Client: The target is a type II toxin-antitoxin system VapC family toxin from Ferrovibrio sp.

Target sequence: MIVLDTDLSATLMQPDLDTPVWRWLLLQTESELHTTCITVAEMLHGALLLPAGARRERMLAALAGCFGEGFGGRVLPFDAAAAVEYADIIVWRRHIEWPIRSRDAQIAAIARVHGATLATRYAADYGECGIRVINPWELM

Starting nanobody, numbered sequentially: EVQLVESGGGLVQTGDSLRLSCAASGSSRPILIMAWFRQAPGKQRELVARVDILGDTAYADFAKVRFTISRDTAKQTVYLQMSSLRPEDTAVYYCAVVVFIRLYWGQGTQVTVSS

Structure prediction before any mutation:
Amino acid sequence: MIVLDTDLSATLMQPDLDTPVWRWLLLQTESELHTTCITVAEMLHGALLLPAGARRERMLAALAGCFGEGFGGRVLPFDAAAAVEYADIIVWRRHIEWPIRSRDAQIAAIARVHGATLATRYAADYGECGIRVINPWELM
Amino acid sequence: EVQLVESGGGLVQTGDSLRLSCAASGSSRPILIMAWFRQAPGKQRELVARVDILGDTAYADFAKVRFTISRDTAKQTVYLQMSSLRPEDTAVYYCAVVVFIRLYWGQGTQVTVSS
Repeated sequence: MIVLDTDLSATLMQPDLDTPVWRWLLLQTESELHTTCITVAEMLHGALLLPAGARRERMLAALAGCFGEGFGGRVLPFDAAAAVEYADIIVWRRHIEWPIRSRDAQIAAIARVHGATLATRYAADYGECGIRVINPWELM
Repeated sequence: EVQLVESGGGLVQTGDSLRLSCAASGSSRPILIMAWFRQAPGKQRELVARVDILGDTAYADFAKVRFTISRDTAKQTVYLQMSSLRPEDTAVYYCAVVVFIRLYWGQGTQVTVSS
């Protein structure tokens, strides 16, 4: 079970066939790939900030298709179980003087609830979160 | 199951134009990229051109001036307009599409450019 962070989920929307991350994606089993409602919110927010026009509408349609049909309901919620793990992550990271951004901690908490591996470009930012983290950009 | 049907290949002469088409069917999920690749005998398969779901295109250097890729989203069809064809353009041309994390290939269509 793999959870994609926002940047990796964005790569799905605009694949670059010549990149290591794309080659890594081709090797994955679709049913193992998940995203989060945190990522959905971030990507929809970014799309709604685009100027009105055909490009914005194509981006919104692509996001709806990817999160609906693409992930096939594998969009994990930030629920009560995740909230408990989130609180633990935030407190621990503050204790070790290495504060984590709230949205990153929410994604990490969701991954932790499911015992999932987090795939991210920024693997170093997720230290001491009690999750396995991989960086597909560096798996060359 | 995604199916790709290529057409438009054939034998032409140097300086001729040719239009390849590829119709995709059997996908309920968005097609994120439609692309053309080619493979000449004894060479590796190489990208010719691609177009993404936003309409953004990319071309190999050899194709930038002479080839144009376009996409009809309603028909789920990608086209490659090839102009000023040269003998070095002789190859099997493959349609490819990306759906989610999957790459699908057509069977290929032969393009032969005689001097």

Consultant: All structures and binding outcomes here are computed predictions, not measurements.

Client: The binder's Arg50 pairs with the target's Asp16, and its Phe100 rests on Leu12, Glu30, Gly70 and Phe71. Would Arg50Lys with Phe100Ile disrupt binding?

Consultant: No, predicted binding looks undisturbed, and the starting design remains the template. Lysine keeps the salt bridge and adds a hydrogen bond to the target's Pro15 backbone, perhaps offsetting isoleucine's retreat to Gly70 alone.

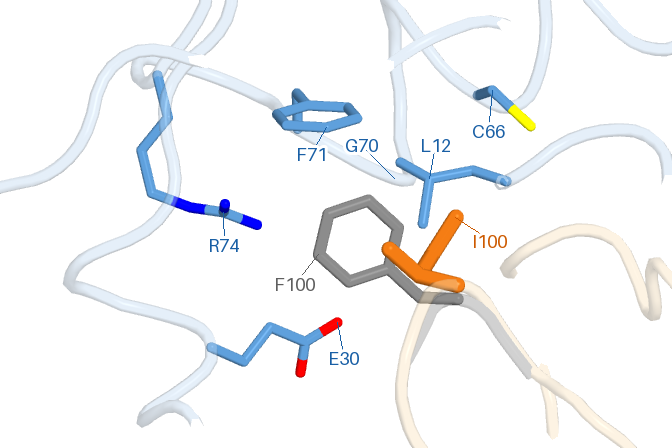
Phe100Ile near Leu12, Gly70 and Phe71, with the old side chain gray, the new orange and target residues blue. The close-ups each come from a single predicted structure, whose polar contacts are dashed; the description keeps to bonds found in a majority of the models.

Client: Ser28 grazes the target's Glu69. Verdict on Ser28Asn with Phe100Tyr, at that same packed ring?

Consultant: Predicted to be detrimental. Asparagine stays peripheral, while tyrosine loses the target's Leu12. Its hydroxyl may suit that greasy patch poorly.

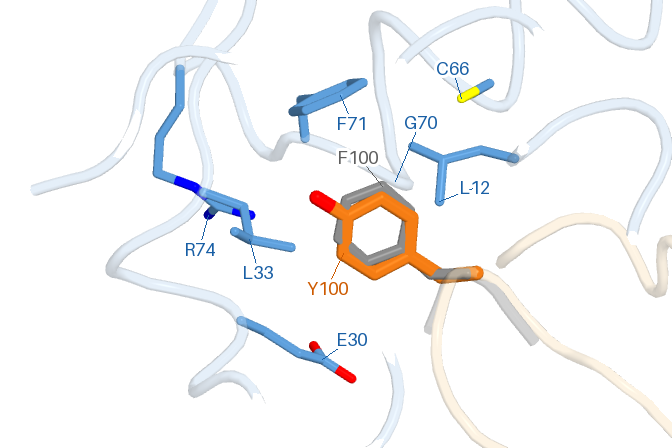
Phe100Tyr beside target Leu12, Glu30 and Phe71.

Client: Arg102 lies against the target's Glu30. Would Arg102Tyr with Ser28Thr be preferred over the template?

Consultant: No, neither is predicted to bind better. Tyrosine hydrogen-bonds to Glu30, apparently an adequate replacement, and threonine still only grazes Glu69.

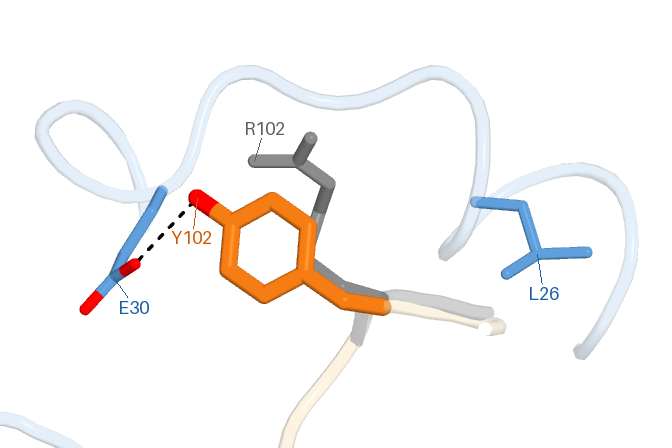
Arg102Tyr beside target Leu26 and Glu30.

Client: Pro30 touches the target's Gly65, and Ile101 its Leu25, Gln28, Glu30 and Leu33. Would Pro30Ile with Ile101Asn disrupt binding?

Consultant: No, predicted binding improves, and this becomes the template. Ile30 adds the target's Ala62 and a backbone hydrogen bond to Glu69, which proline's nitrogen could not donate. Asn101 hydrogen-bonds to the backbone of Leu25 and Gln28. Either substitution could be responsible.

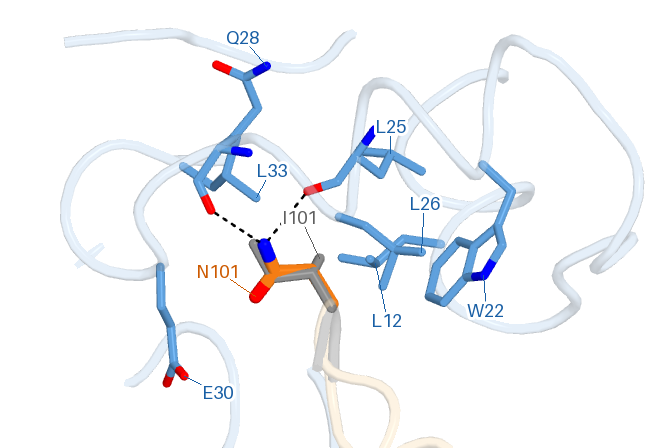
Ile101Asn among target Leu25, Gln28 and Leu33.

Client: Leu32 contacts the target's Met13, and Ile53 its Ala62. Verdict on Leu32Tyr with Ile53Pro?

Consultant: Neutral in the prediction, so the template stays. Tyrosine shifts to the target's Leu12 and Cys66, and proline still covers Ala62, seemingly an even exchange of packing.

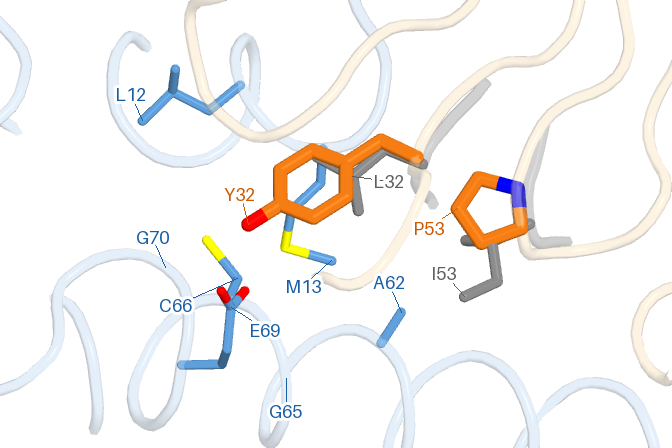
Leu32Tyr and Ile53Pro near target Leu12, Ala62 and Cys66.

Client: Asp52 brushes the target's Gln14, and Arg102 now skims its Trp22, Leu26 and Glu30. Would Asp52Asn with Arg102Pro be preferred?

Consultant: No, the template is expected to bind far better. No reliable bound arrangement emerges, so contacts cannot explain it. Proline may distort the binder's CDR3 loop.

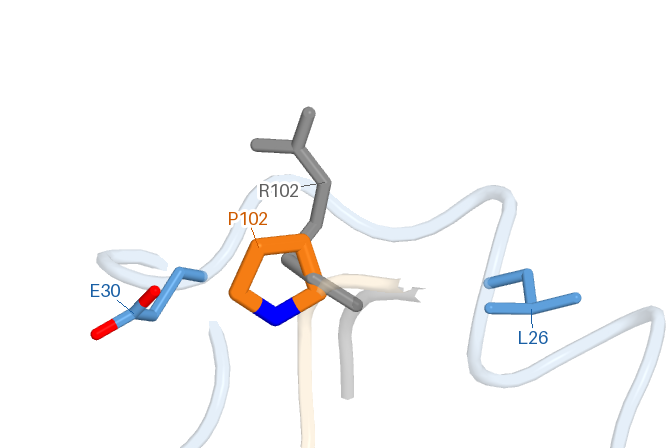
Arg102Pro laid onto the template's pose, near target Leu26 and Glu30.

Client: Ile33 sits on the target's Pro15, and Leu54 against its Arg55, Arg58 and Met59. Would Ile33Lys with Leu54Trp disrupt binding?

Consultant: Yes, severely, by prediction. Lysine reaches the target's Pro15 and Leu17, while tryptophan trades Arg55 for Gln14 and Ala62. Both add hydrogen bonds, but a charge on nonpolar surface or an oversized ring may cost more.

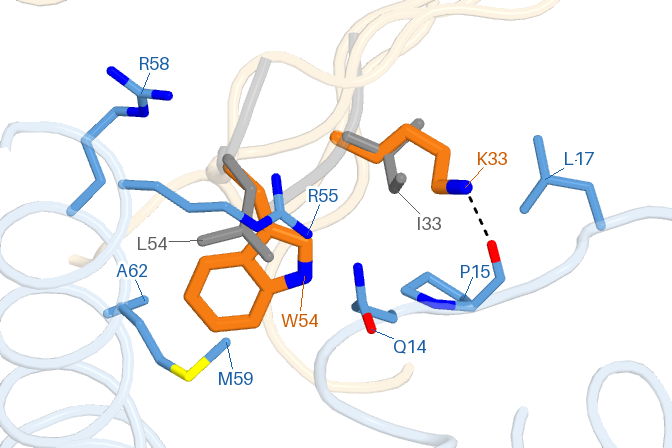
Ile33Lys and Leu54Trp near target Pro15, Leu17, Arg58 and Met59.

Client: Leu103, like Arg102, lightly touches the target's Leu26. Verdict on Arg102Pro with Leu103Val?

Consultant: Predicted to be strongly detrimental, again without a dependable pose. Both such mutants share Pro102, suggesting this stretch cannot accept its rigid backbone.

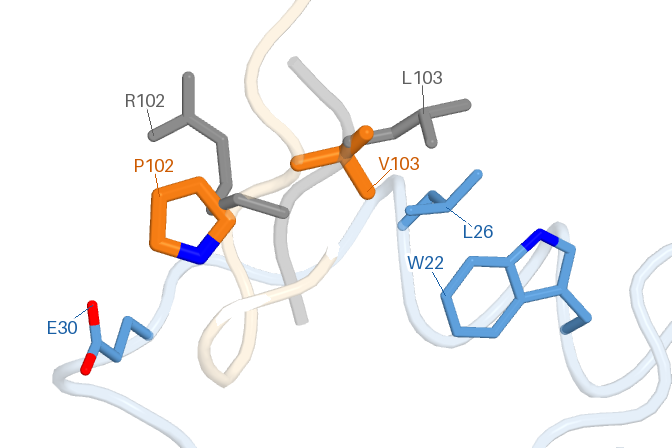
Arg102Pro and Leu103Val near target Trp22, Leu26 and Glu30.

Client: Gly55 hardly reaches the target's Arg58, and Val99 has no stable contact. Would Gly55Leu with Val99Ile be preferred?

Consultant: Yes, it is predicted to bind better and becomes the template. Leucine leans on Arg58, plausibly using its hydrocarbon stem. Ile99 still lacks steady contact, though it could help shape the loop. Elsewhere, the binder's Arg29 gains a salt bridge to Glu69, and its Asp52 a hydrogen bond to Gln14.

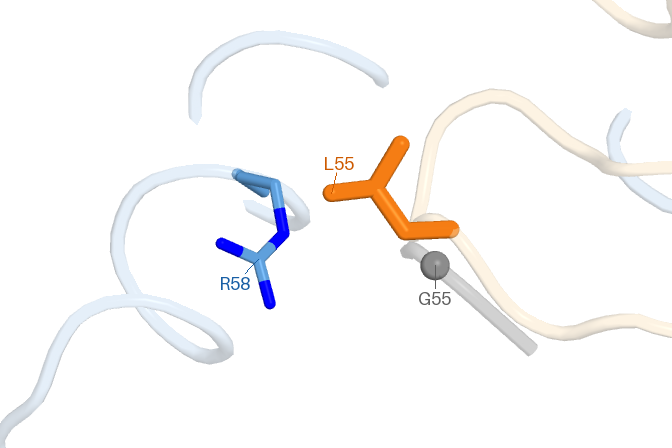
Gly55Leu beside target Arg58.

Client: Asp52 now has that bond, and Phe100 touches the target's Leu12, Glu30, Leu33, Gly70 and Phe71. Would Asp52Asn with Phe100Ile disrupt binding?

Consultant: Yes, predicted binding weakens. The Gln14 bond and the bridge to Glu69 go, and isoleucine keeps only Glu30 and Gly70. Phe100Ile was tolerated alongside Arg50Lys, so its effect may depend on context.

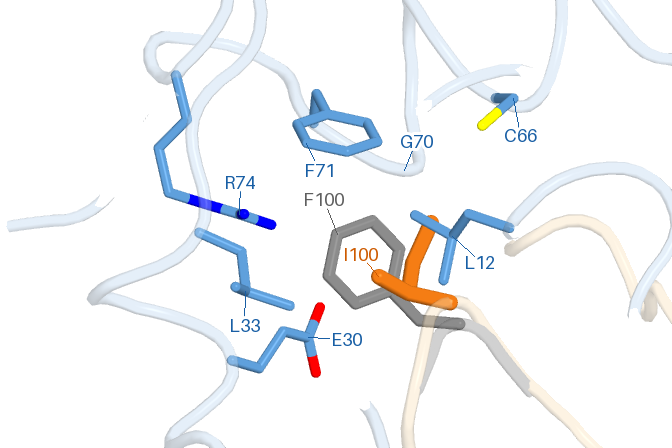
Phe100Ile near target Leu12, Glu30, Leu33 and Gly70.

Client: Leu32 rests on the target's Met13, and Leu103 grazes its Leu26. Verdict on Leu32Pro with Leu103Arg?

Consultant: Strongly detrimental, as modelled. Proline touches Met13 and Pro15, and arginine lies on Leu26, but the binder's Arg29 leaves Glu69. That hardly explains so large a drop; proline may strain CDR1.

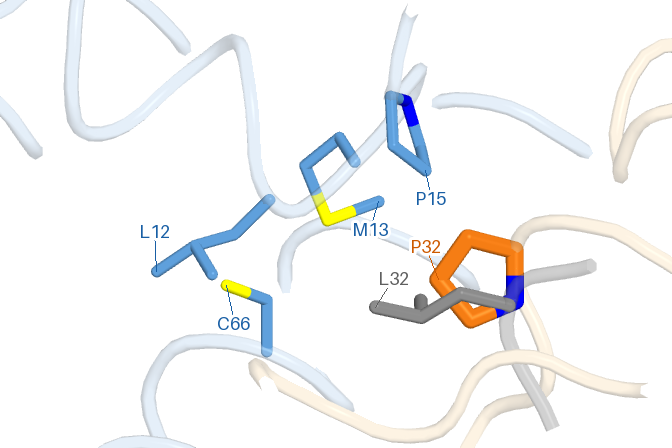
Leu32Pro near target Met13 and Pro15.

Client: Leu55 leans on the target's Arg58, and Phe100 on the patch around its Phe71. Would Leu55Trp with Phe100His be preferred?

Consultant: No, the template is predicted to bind better. Both keep their partners, and histidine adds a hydrogen bond to the target's Glu30, so contacts offer no explanation. Burying a more polar ring may be costly.

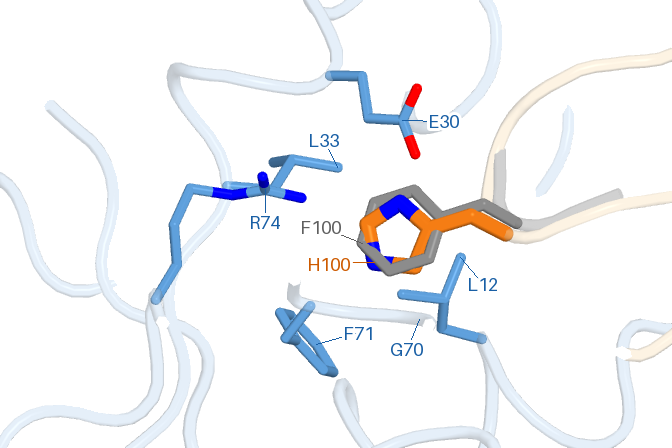
Phe100His among target Leu12, Glu30, Leu33 and Phe71.

Client: Asn101 bonds to the target's backbone at Leu25 and Gln28, and Arg102 now does so at Leu26. Would Asn101Val with Arg102Lys disrupt binding?

Consultant: Yes, weaker binding is expected. Valine still touches the target's Leu25 and Leu33, and lysine skims Leu26, but those hydrogen bonds vanish, a likely cause.

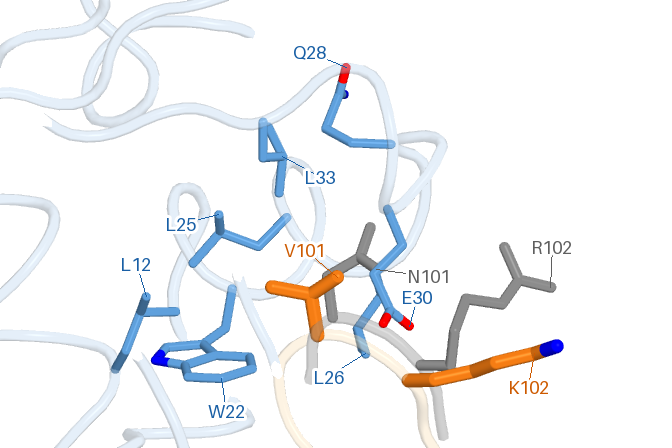
Asn101Val and Arg102Lys near target Leu25, Leu26 and Gln28.

Client: Ile53 covers the target's Ala62. Verdict on Ile53Thr with Asn101Ser, at that backbone-bonding asparagine?

Consultant: Detrimental in the prediction. Threonine keeps Ala62, but serine only brushes its surroundings. It is probably too short to replace the amide.

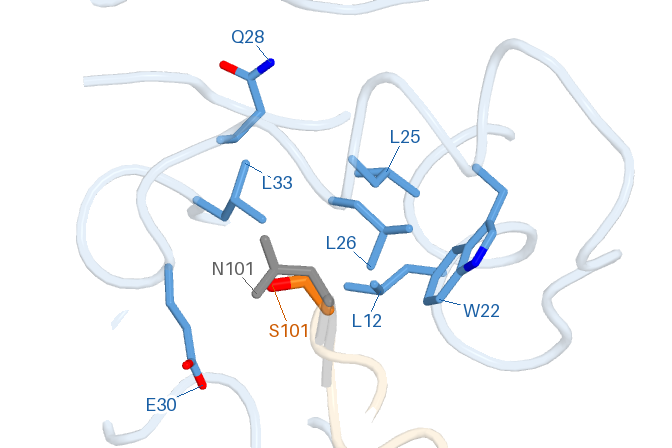
Asn101Ser near target Leu25, Gln28 and Leu33.

Client: Leu54 lies against the target's Arg55, Arg58 and Met59. Would Leu54Ala be preferred, with Asn101Ile undoing the earlier substitution?

Consultant: No, the template is predicted to bind far better. Alanine retains only a backbone hydrogen bond to the target's Arg58, and isoleucine packs without asparagine's bonds. Two anchors probably weaken together.

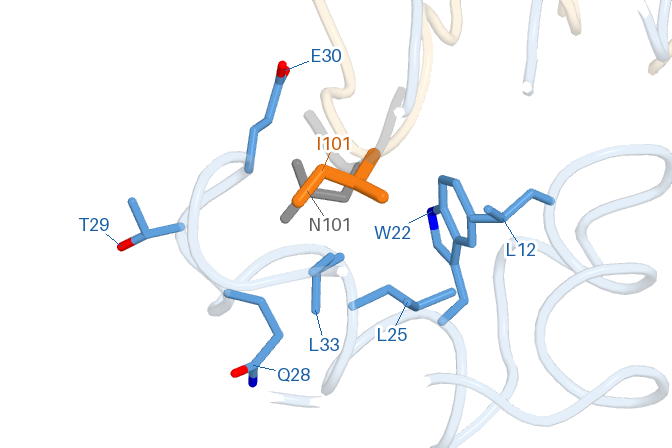
Asn101Ile near target Leu25, Gln28, Glu30 and Leu33.

Client: Phe100 occupies the patch beside the target's Glu30, and Arg102 bonds to its Leu26. Would Phe100Glu with Arg102Trp disrupt binding?

Consultant: Yes, predicted binding suffers badly, with no trustworthy pose to inspect. An acid on a nonpolar patch next to another acid is a plausible cause, though tryptophan may contribute.

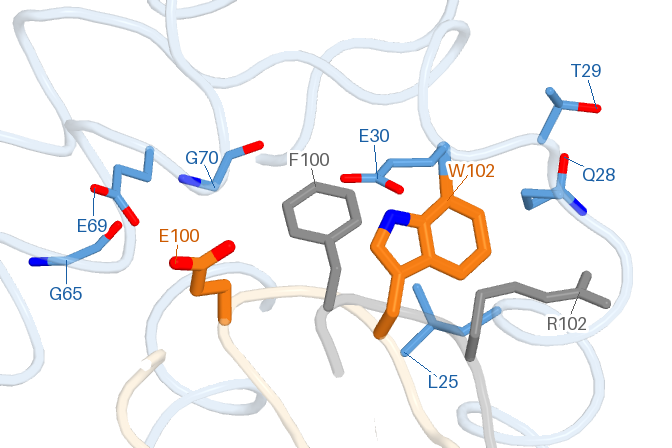
Phe100Glu and Arg102Trp with target Glu30, Glu69 and Gly70.

Client: Leu32 touches the target's Met13, and Leu55 its Arg58. Verdict on Leu32Val with Leu55Ile?

Consultant: Predicted to be neutral, leaving the template unchanged. Valine keeps Met13, while isoleucine only grazes Arg58, suggesting that close packing there is not essential.

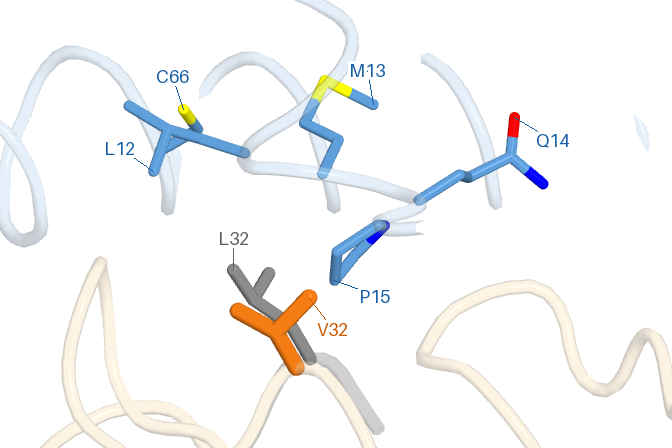
Leu32Val near target Met13 and Pro15.

Client: Ile33 contacts the target's Pro15 and Leu17, and Ala58 has no steady partner. Would Ile33Met with Ala58Lys be preferred?

Consultant: Yes, it is predicted to bind better and becomes the template. Methionine keeps both contacts, and lysine forms salt bridges with the target's Asp16 and Asp18. The binder's Leu32 and Val98 also reach Pro15, and its Leu103 reaches Leu17, though the bond to Gln14 goes. Charge pairing is an attractive explanation, but methionine may share the credit.

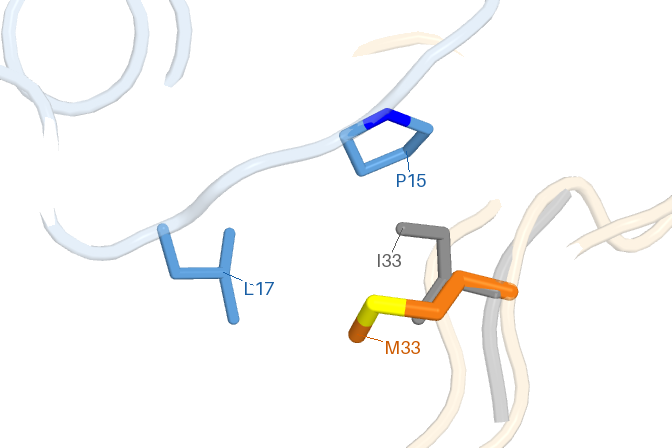
Ile33Met beside target Pro15 and Leu17.

Client: Which design is best overall?

Consultant: The one carrying Pro30Ile, Ile33Met, Gly55Leu, Ala58Lys, Val99Ile and Ile101Asn. It is predicted to bind far better than the start, with a confidently modelled interface.

Final sequence: EVQLVESGGGLVQTGDSLRLSCAASGSSRIILMMAWFRQAPGKQRELVARVDILLDTKYADFAKVRFTISRDTAKQTVYLQMSSLRPEDTAVYYCAVVIFNRLYWGQGTQVTVSS

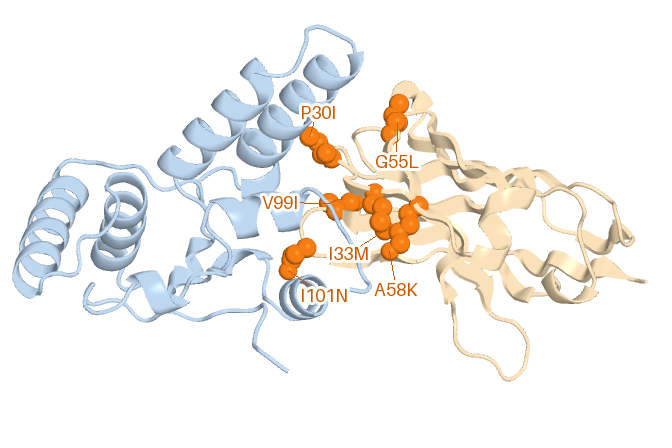
The final complex, target pale blue and binder pale orange, with side chains that differ from the start as orange spheres.

Client: What does this target want from a binder?

Consultant: Substitutions came in pairs, so individual roles are inferred. In CDR3, the predictions favor phenylalanine at 100 against the target's Leu12, Leu33 and Phe71, and asparagine at 101 to bond with its exposed backbone. In CDR2, they favor leucine at 54 against Met59 and the neighboring arginines, and an aliphatic residue at 55. In CDR1, they favor nonpolar side chains at 30, 32 and 33, covering Gly65, Met13, Pro15 and Leu17.

Around this packing, the favored design matches charges: the binder's Arg29 with Glu30 and Glu69, its Asp56 with Arg55, and its Lys58 with Asp16 and Asp18.

The predictions argue against proline at binder position 102 and possibly 32, polar or acidic replacements at 100, and losing the amide at 101. More tentatively, they disfavor lysine at 33 and much smaller or larger residues at 54.